Client: My target is a VRR-NUC domain-containing protein: MDEESRIERHLRVSVKKMGGMAVKFTSPGLDGVPDRIVLLPGRKIAFVELKAPGKKPRPLQEKRMRQLMSLGFPVYVIDGVEQIGGVLDEICAT

The starting nanobody, numbered sequentially, is: QVQLVESGGGLVQAGGSLRLSCAASGSLSGINTMGWYRQAPGKQRELVAAIFMRGSIHYADSVKGRFTLSRDNAKNTVYLQMNSLKPEDTAVYYCNVRTLRRYWGQGTQVTVSS

Backbone model:
């Protein structure tokens, strides 16, 4: 199992334990959108891009993420399992 | 591009205190988190504390109640106040800034003698 898949599993399990859903996001006709949406109780939402450690989003992915941030949506890039707890705490605090 | 300058490390007796600082400069728009990781000899790098752009702070369990992370937005600087230091806190401490990319400082040594 590669490291990105391990991060995805940890995210999905952690979100489920909090009563939420971490689901794949696709947008036909709009390339480069973040790969995941995290939904938590209380109308909490964030977009999440998963990367293996040391990998960076491609330029189109960065453009899309910046567009979403400019609309006021939280966007996170997670490239290590150690980030997951803090990111989820932040989403809950919104 | 983001540049990080760390300071404040050193040698201290167990039970003592140190204050680390990390000043960020460069293209600072889009910062998601700022914080500290540490790496002890022969161990993997671990998160110590992180402050998010909306102000929430996350601490590793091993440092809760002893370490305090704070941010000065006017100076783009984060501070890690480390109290009640233990020999187990001995490590190189790295500042980390997260935008859509990761940026790391050069590291500052913290050594806690018993």
């Amino acid at each position: 199992m590669d490291e990105e898949s391990r991060i995805e599993r940890h995210l999905r399990v952690s979100v489920k334990k909090m009563g939420g859903m971490a689901v794949k996001f696709t947008s036909p006709g709009l390339d480069g959108v973040p790969d995941r949406i995290v939904l938590l109780p209380g109308r909490k939402i964030a977009f999440v891009e998963l990367k293996a450690p040391g990998k960076k989003p491609r330029p189109l992915q960065e453009k899309r993420m910046r567009q979403l941030m400019s609309l006021g949506f939280p966007v996170y890039v997670i490239d290590g399992v150690e980030q997951i707890g803090g990111v989820l705490d932040e989403i809950c605090a919104t | 591009q983001v540049q990080l300058v760390e300071s404040g490390g050193g040698l201290v007796q167990a039970g003592g205190s140190l204050r680390l600082s990390c000043a960020a400069s460069g293209s600072l728009s889009g910062i998601n988190t700022m914080g500290w990781y540490r790496q002890a000899p022969g161990k993997q790098r671990e998160l110590v504390a992180a402050i998010f752009m909306r102000g929430s702070i996350h601490y590793a369990d091993s440092v809760k109640g002893r370490f305090t992370l704070s941010r000065d937005n006017a100076k783009n600087t984060v501070y890690l106040q480390m109290n009640s230091l233990k020999p187990e806190d001995t490590a190189v401490y790295y500042c980390n800034v997260r935008t859509l990319r990761r940026y790391w400082g050069q590291g500052t040594q913290v050594t806690v003698s018993s």

Consultant: All the structures and effects on binding here are computed predictions, not measurements.

Client: Would a variant with tryptophan in place of Phe52, glutamine in place of Arg54 and alanine in place of Leu100 bind better or worse?

Consultant: Far worse, by prediction, with no reliable pose. In CDR2, Phe52 lies against target Gly86, Val87 and Glu90, and Arg54 against Glu90 and Thr94. CDR3's Leu100 covers target Glu62, Met65, Arg66 and Val77. Any of the replacements could spoil that packing.

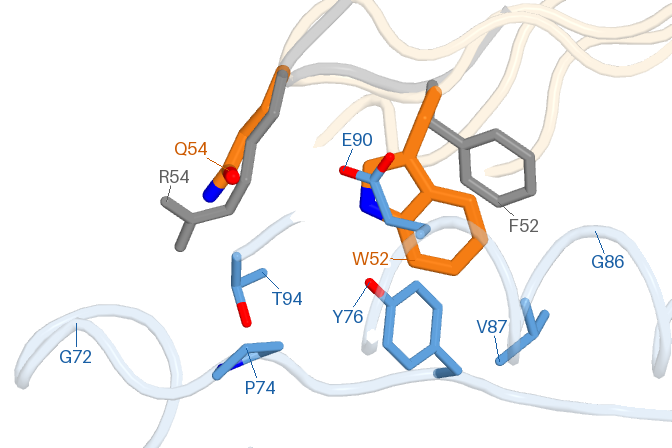
Trp52 and Gln54 overlaid on the template's pose near target Gly86, Val87 and Glu90, with old side chains gray, new ones orange and target residues blue. In every panel, a dashed line is a polar contact in that particular model; only those that persist from model to model count as bonds in the text.

Client: Should glutamate in place of Asn32, with lysine in place of Arg98, go into affinity maturation?

Consultant: Optional; predicted binding seems unaffected. CDR1's Glu32 keeps asparagine's contact with target Tyr76 and adds a hydrogen bond to Gln83. CDR3's Lys98 still bonds to the target's Val77 backbone but loses the salt bridge to Asp79. Gain and loss may cancel, and the template stays.

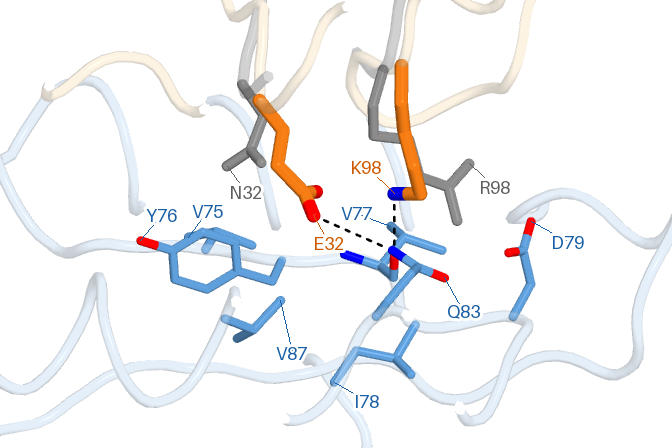
Lys98 and Glu32 near target Tyr76, Val77, Asp79 and Gln83.

Client: Is isoleucine in place of Phe52, with lysine in place of Arg54, an improvement or a liability?

Consultant: A large predicted liability, leaving no dependable pose. Hydrophobicity and charge are conserved, so shape may matter along the target's Gly86–Glu90 helix, though the two effects are inseparable.

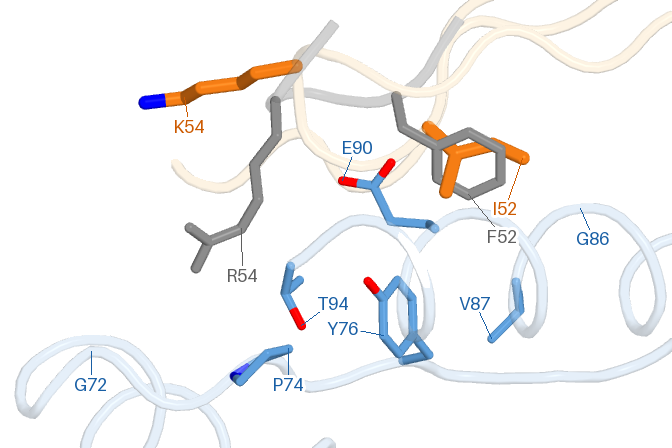
Ile52 and Lys54 overlaid on the template's pose near target Val87, Glu90 and Thr94.

Client: Does aspartate in place of Asn32 help or hurt?

Consultant: It hurts badly in the prediction, and no convincing complex forms. Asparagine rests on target Tyr76. Since glutamate was tolerated alongside Lys98, charge alone seems an incomplete explanation; a short carboxylate may be stranded without a partner.

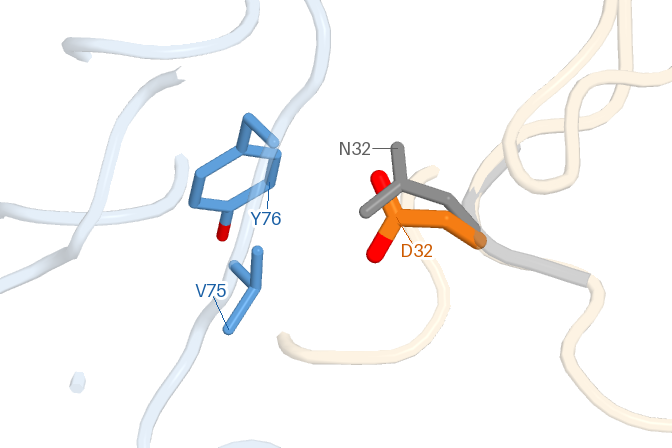
Asp32 overlaid on the template's pose beside target Val75 and Tyr76.

Client: Do arginine in place of Ser56, lysine in place of Arg101 and tyrosine in place of Arg102 weaken or strengthen the association?

Consultant: They weaken it greatly in the model, leaving the pose uncertain. In the template, Ser56 hydrogen-bonds to target Glu90, Arg101 pairs with Glu62, and Arg102 bridges Asp79 and Glu82 while bonding to Gln83. Tyrosine cannot form those salt bridges, which is one plausible cause.

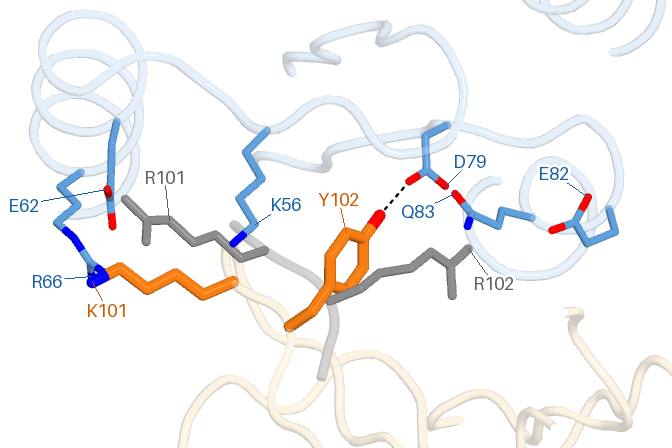
Tyr102 and Lys101 near target Glu62, Asp79, Glu82 and Gln83.

Client: Would a candidate with glutamine in place of Asn32 and threonine in place of Ser56 bind better or worse?

Consultant: Better; predicted binding improves, making this the template. The longer Gln32 stays on target Tyr76 and reaches the Val77 backbone, whose hydrogen bond with binder Arg98 disappears. Thr56 keeps the bond to target Glu90 and adds packing against Asp89 and Glu90. Either could account for the gain.

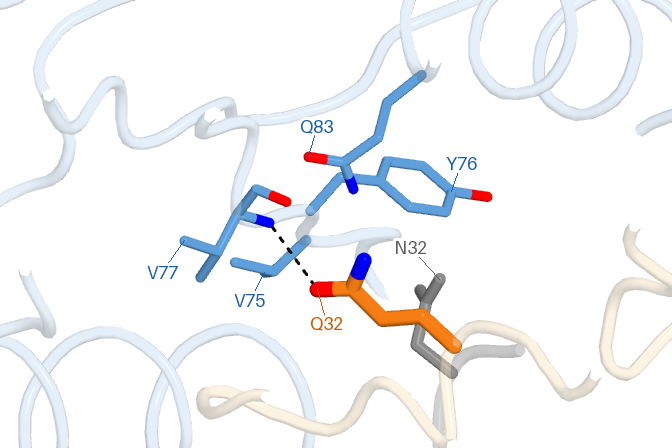
Gln32 beside target Tyr76 and Val77.

Client: Should glutamate in place of Phe52 go into maturation?

Consultant: No; it seems to undermine predicted binding severely, with no credible pose. The ring covers target Tyr76, Gly86, Val87 and Glu90. A carboxylate would probably sacrifice nonpolar contact and repel Glu90.

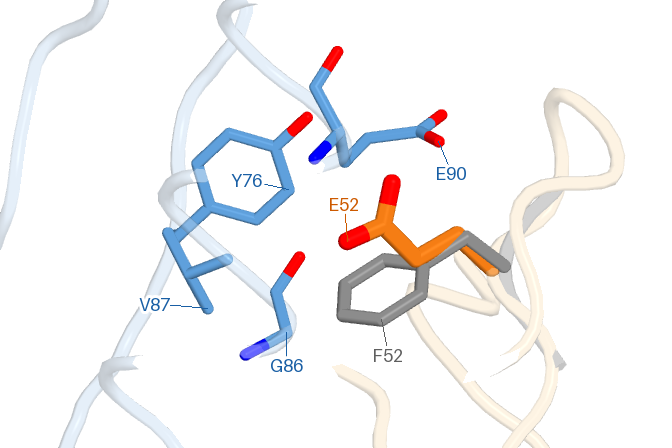
Glu52 overlaid on the template's pose near target Tyr76, Gly86, Val87 and Glu90.

Client: Is threonine in place of Ser29, with proline in place of Phe52, an asset or a liability?

Consultant: A major predicted liability, without a trustworthy pose. Ser29 only grazes target Arg66, so I suspect the proline, which removes the ring and may distort CDR2, but the pair leaves that unproven.

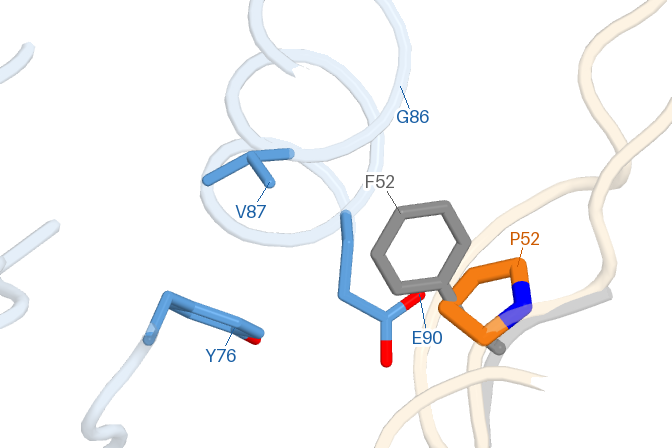
Pro52 overlaid on the template's pose near target Gly86, Val87 and Glu90.

Client: Does phenylalanine in place of Leu100 help or hurt?

Consultant: It helps predicted binding and joins the template. Both side chains touch target Glu62, Met65, Arg66, Met69 and Val77, but the broader ring probably fills this methionine-lined patch more fully. Binder Arg98 also gains a hydrogen bond to target Gln83.

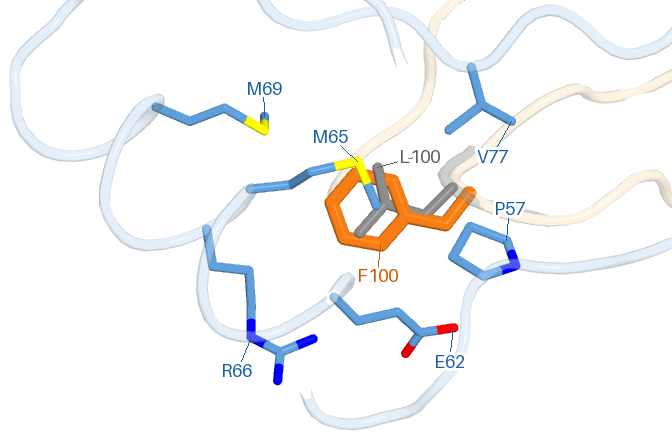
Phe100 against target Glu62, Met65, Arg66, Met69 and Val77.

Client: Does tyrosine in place of Arg98 weaken or strengthen the association?

Consultant: Neither, by prediction, so arginine stays. Tyrosine gives up the salt bridge to target Asp79 and the bond to Gln83, but packs against both and bonds to the Val77 backbone. That apparently compensates.

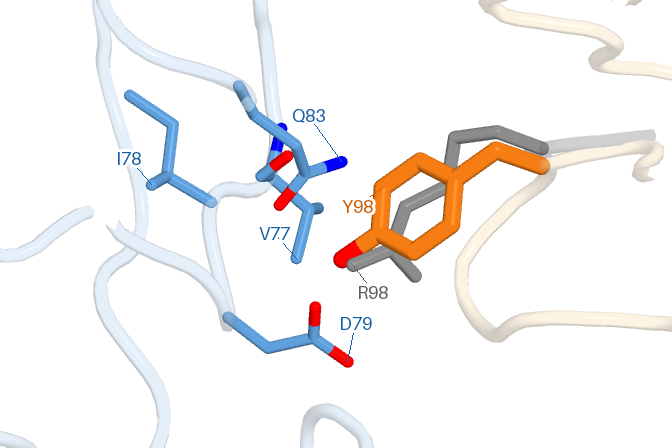
Tyr98 beside target Val77, Asp79 and Gln83.

Client: How would a candidate with tyrosine in place of Arg54, aspartate in place of Thr56 and asparagine in place of Phe100 compare with the template?

Consultant: It fares much worse; predicted binding drops and no pose is convincing. Arg54's salt bridge to target Glu90 becomes impossible, Asp56 would face acidic Asp89 and Glu90, and polar Asn100 would face the methionines. Each could contribute.

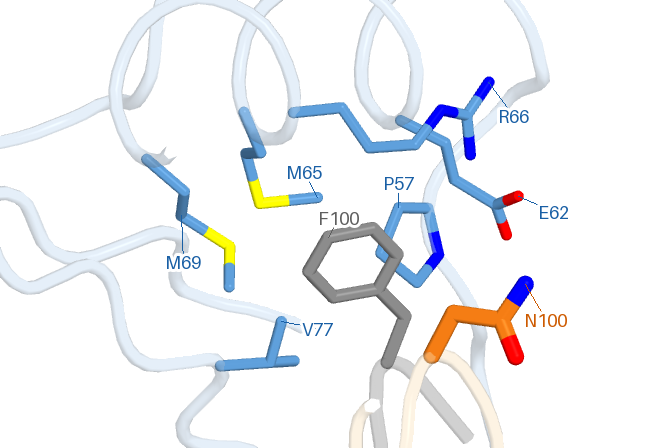
Asn100 overlaid on the template's pose near target Met65, Met69 and Val77.

Client: Should leucine in place of Phe52 go into maturation?

Consultant: Optional; modelled binding is about level, and the template keeps phenylalanine. Leucine still covers target Gly86, Val87 and Glu90, while binder Met53 takes over the Tyr76 contact. An aromatic ring therefore seems dispensable here.

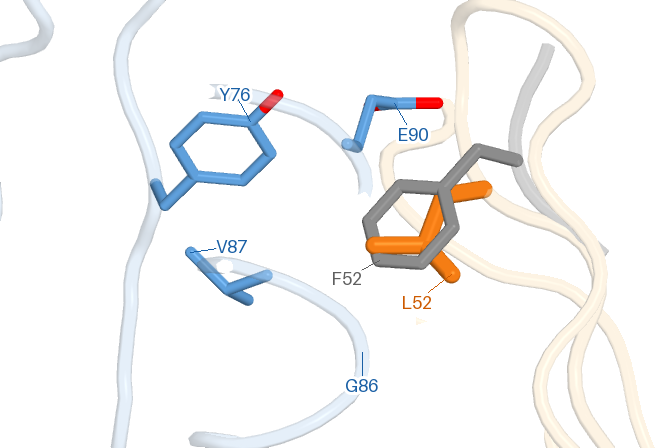
Leu52 near target Tyr76, Gly86, Val87 and Glu90.

Client: Is serine in place of Thr56, with leucine in place of Phe100, an improvement or a liability?

Consultant: A predicted liability. Serine keeps the hydrogen bond to target Glu90 but loses the packing on Asp89 and Glu90. Leucine touches the same residues as the ring with less bulk, consistent with the earlier comparison at 100.

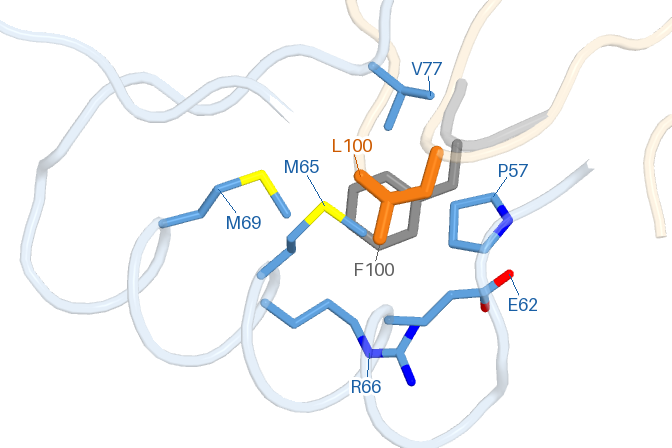
Leu100 against target Met65, Arg66, Met69 and Val77.

Client: Does tyrosine in place of Gln32 help or hurt?

Consultant: It hurts predicted binding greatly. Yet tyrosine keeps both the packing on target Tyr76 and the bond to the Val77 backbone, while binder Arg98 merely trades its bond to target Gln83 for one to Val77. The contacts don't explain this drop.

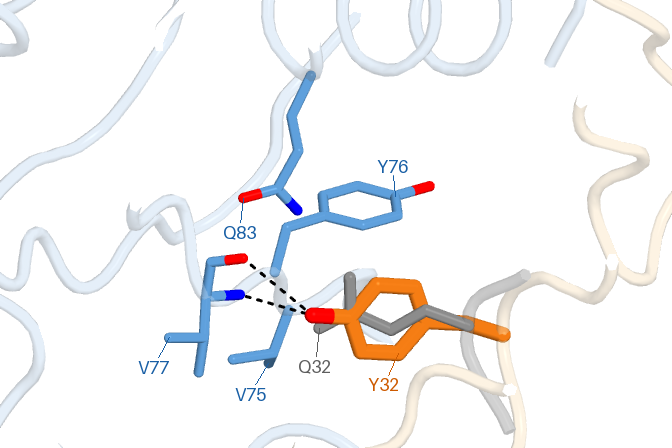
Tyr32 beside target Tyr76 and Val77.

Client: Do aspartate in place of Gly30, serine in place of Thr33 and histidine in place of Arg101 weaken or strengthen the association?

Consultant: They strengthen it in the model, giving a new template. Asp30 forms a salt bridge with target Arg66, where glycine had no steady contact. His101 replaces the salt bridge to target Glu62 with a hydrogen bond and may ease repulsion from Lys56. Position 33 has no lasting contact either way. Better charge matching is plausible, though no replacement is isolated.

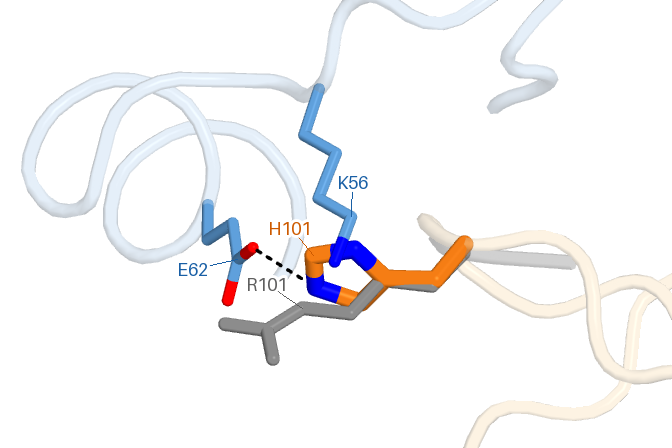
His101 near target Lys56 and Glu62.

Client: Would a candidate with leucine in place of Gln32 and glutamine in place of Arg98 bind better or worse?

Consultant: Worse; predicted binding drops. Leu32 packs on target Tyr76 and Val77, and Gln98 retains only the bond to Gln83. Both hydrogen bonds to the Val77 backbone vanish along with the Asp79 salt bridge, which probably outweighs the added packing.

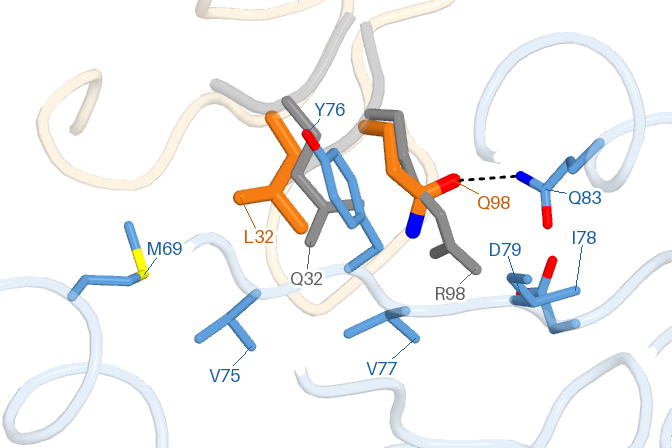
Gln98 and Leu32 near target Tyr76, Val77, Asp79 and Gln83.

Client: Should serine in place of His58, asparagine in place of Arg98 and tyrosine in place of Thr99 go into maturation?

Consultant: No; they seem to undermine predicted binding. Ser58 loses histidine's bond to target Asp89 and most of its contact with Gly85 and Gly86. Asn98 only brushes target Gln83. Tyr99 gains a bond to target Arg66, apparently too little to offset the two shortened side chains.

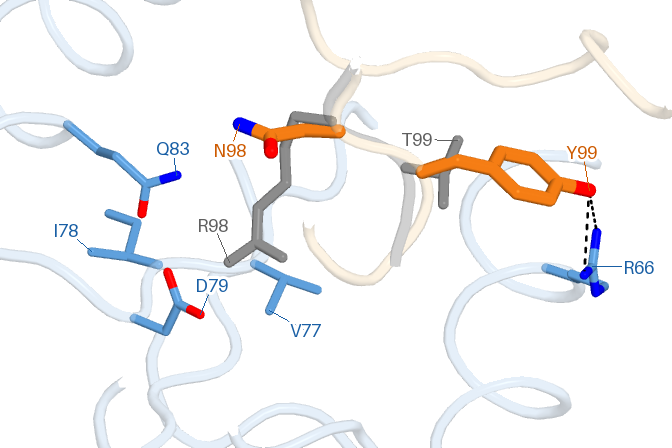
Asn98 and Tyr99 near target Arg66, Val77, Asp79 and Gln83.

Client: Are tyrosine in place of Gln32 and phenylalanine in place of both Met53 and Thr56 an asset or a liability?

Consultant: A large predicted liability. Tyr32 again preserves glutamine's contacts, and Phe53, like methionine, hardly meets target Glu90. Phe56 packs on target Asp89 and Glu90 but cannot keep the hydrogen bond. Tyr32 was very costly alone, so the phenylalanines' share is unclear.

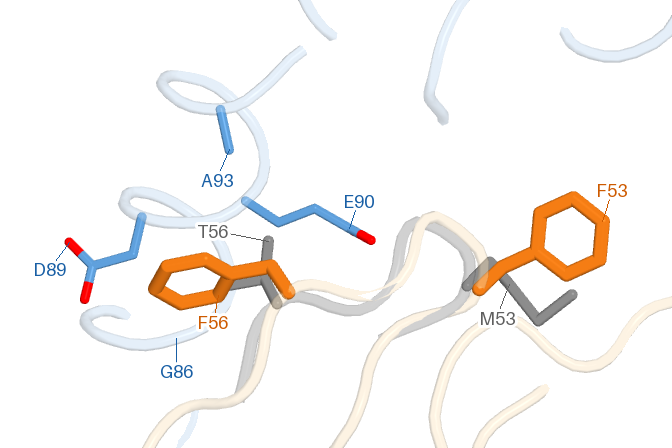
Phe56 and Phe53 near target Asp89, Glu90 and Ala93.

Client: Which design comes out best?

Consultant: The template carrying Asp30, Gln32, Ser33, Thr56, Phe100 and His101, predicted to bind far better than the start: QVQLVESGGGLVQAGGSLRLSCAASGSLSDIQSMGWYRQAPGKQRELVAAIFMRGTIHYADSVKGRFTLSRDNAKNTVYLQMNSLKPEDTAVYYCNVRTFHRYWGQGTQVTVSS

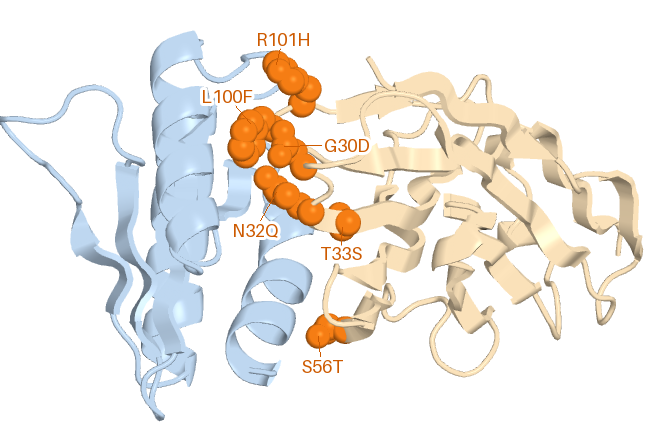
The final complex, with the target pale blue, the binder pale orange and the changed side chains as orange spheres.

Client: What does this target want from a binder?

Consultant: The predictions favor two hydrophobic anchors: phenylalanine at binder position 100, against target Met65 and Met69, and phenylalanine or leucine at 52, over Gly86 and Val87. Between them, they favor glutamine at 32 and a long side chain such as arginine or tyrosine at 98, bonding to the target's Val77 backbone.

Around these, the best model meets target Asp79 and Glu82 with Arg102, and Asp89 and Glu90 with Arg54, Thr56 and His58. Framework Tyr37 and Leu47 also contact target Glu82, while Asp30 and His101 suit the target's basic Arg66 and Lys56. Most of these assignments rest on combined replacements or contacts alone.

The predictions argue most clearly against glutamate at 52 and aspartate or tyrosine at 32. Less directly, they disfavor small side chains at 100 and shorter polar ones such as glutamine or asparagine at 98.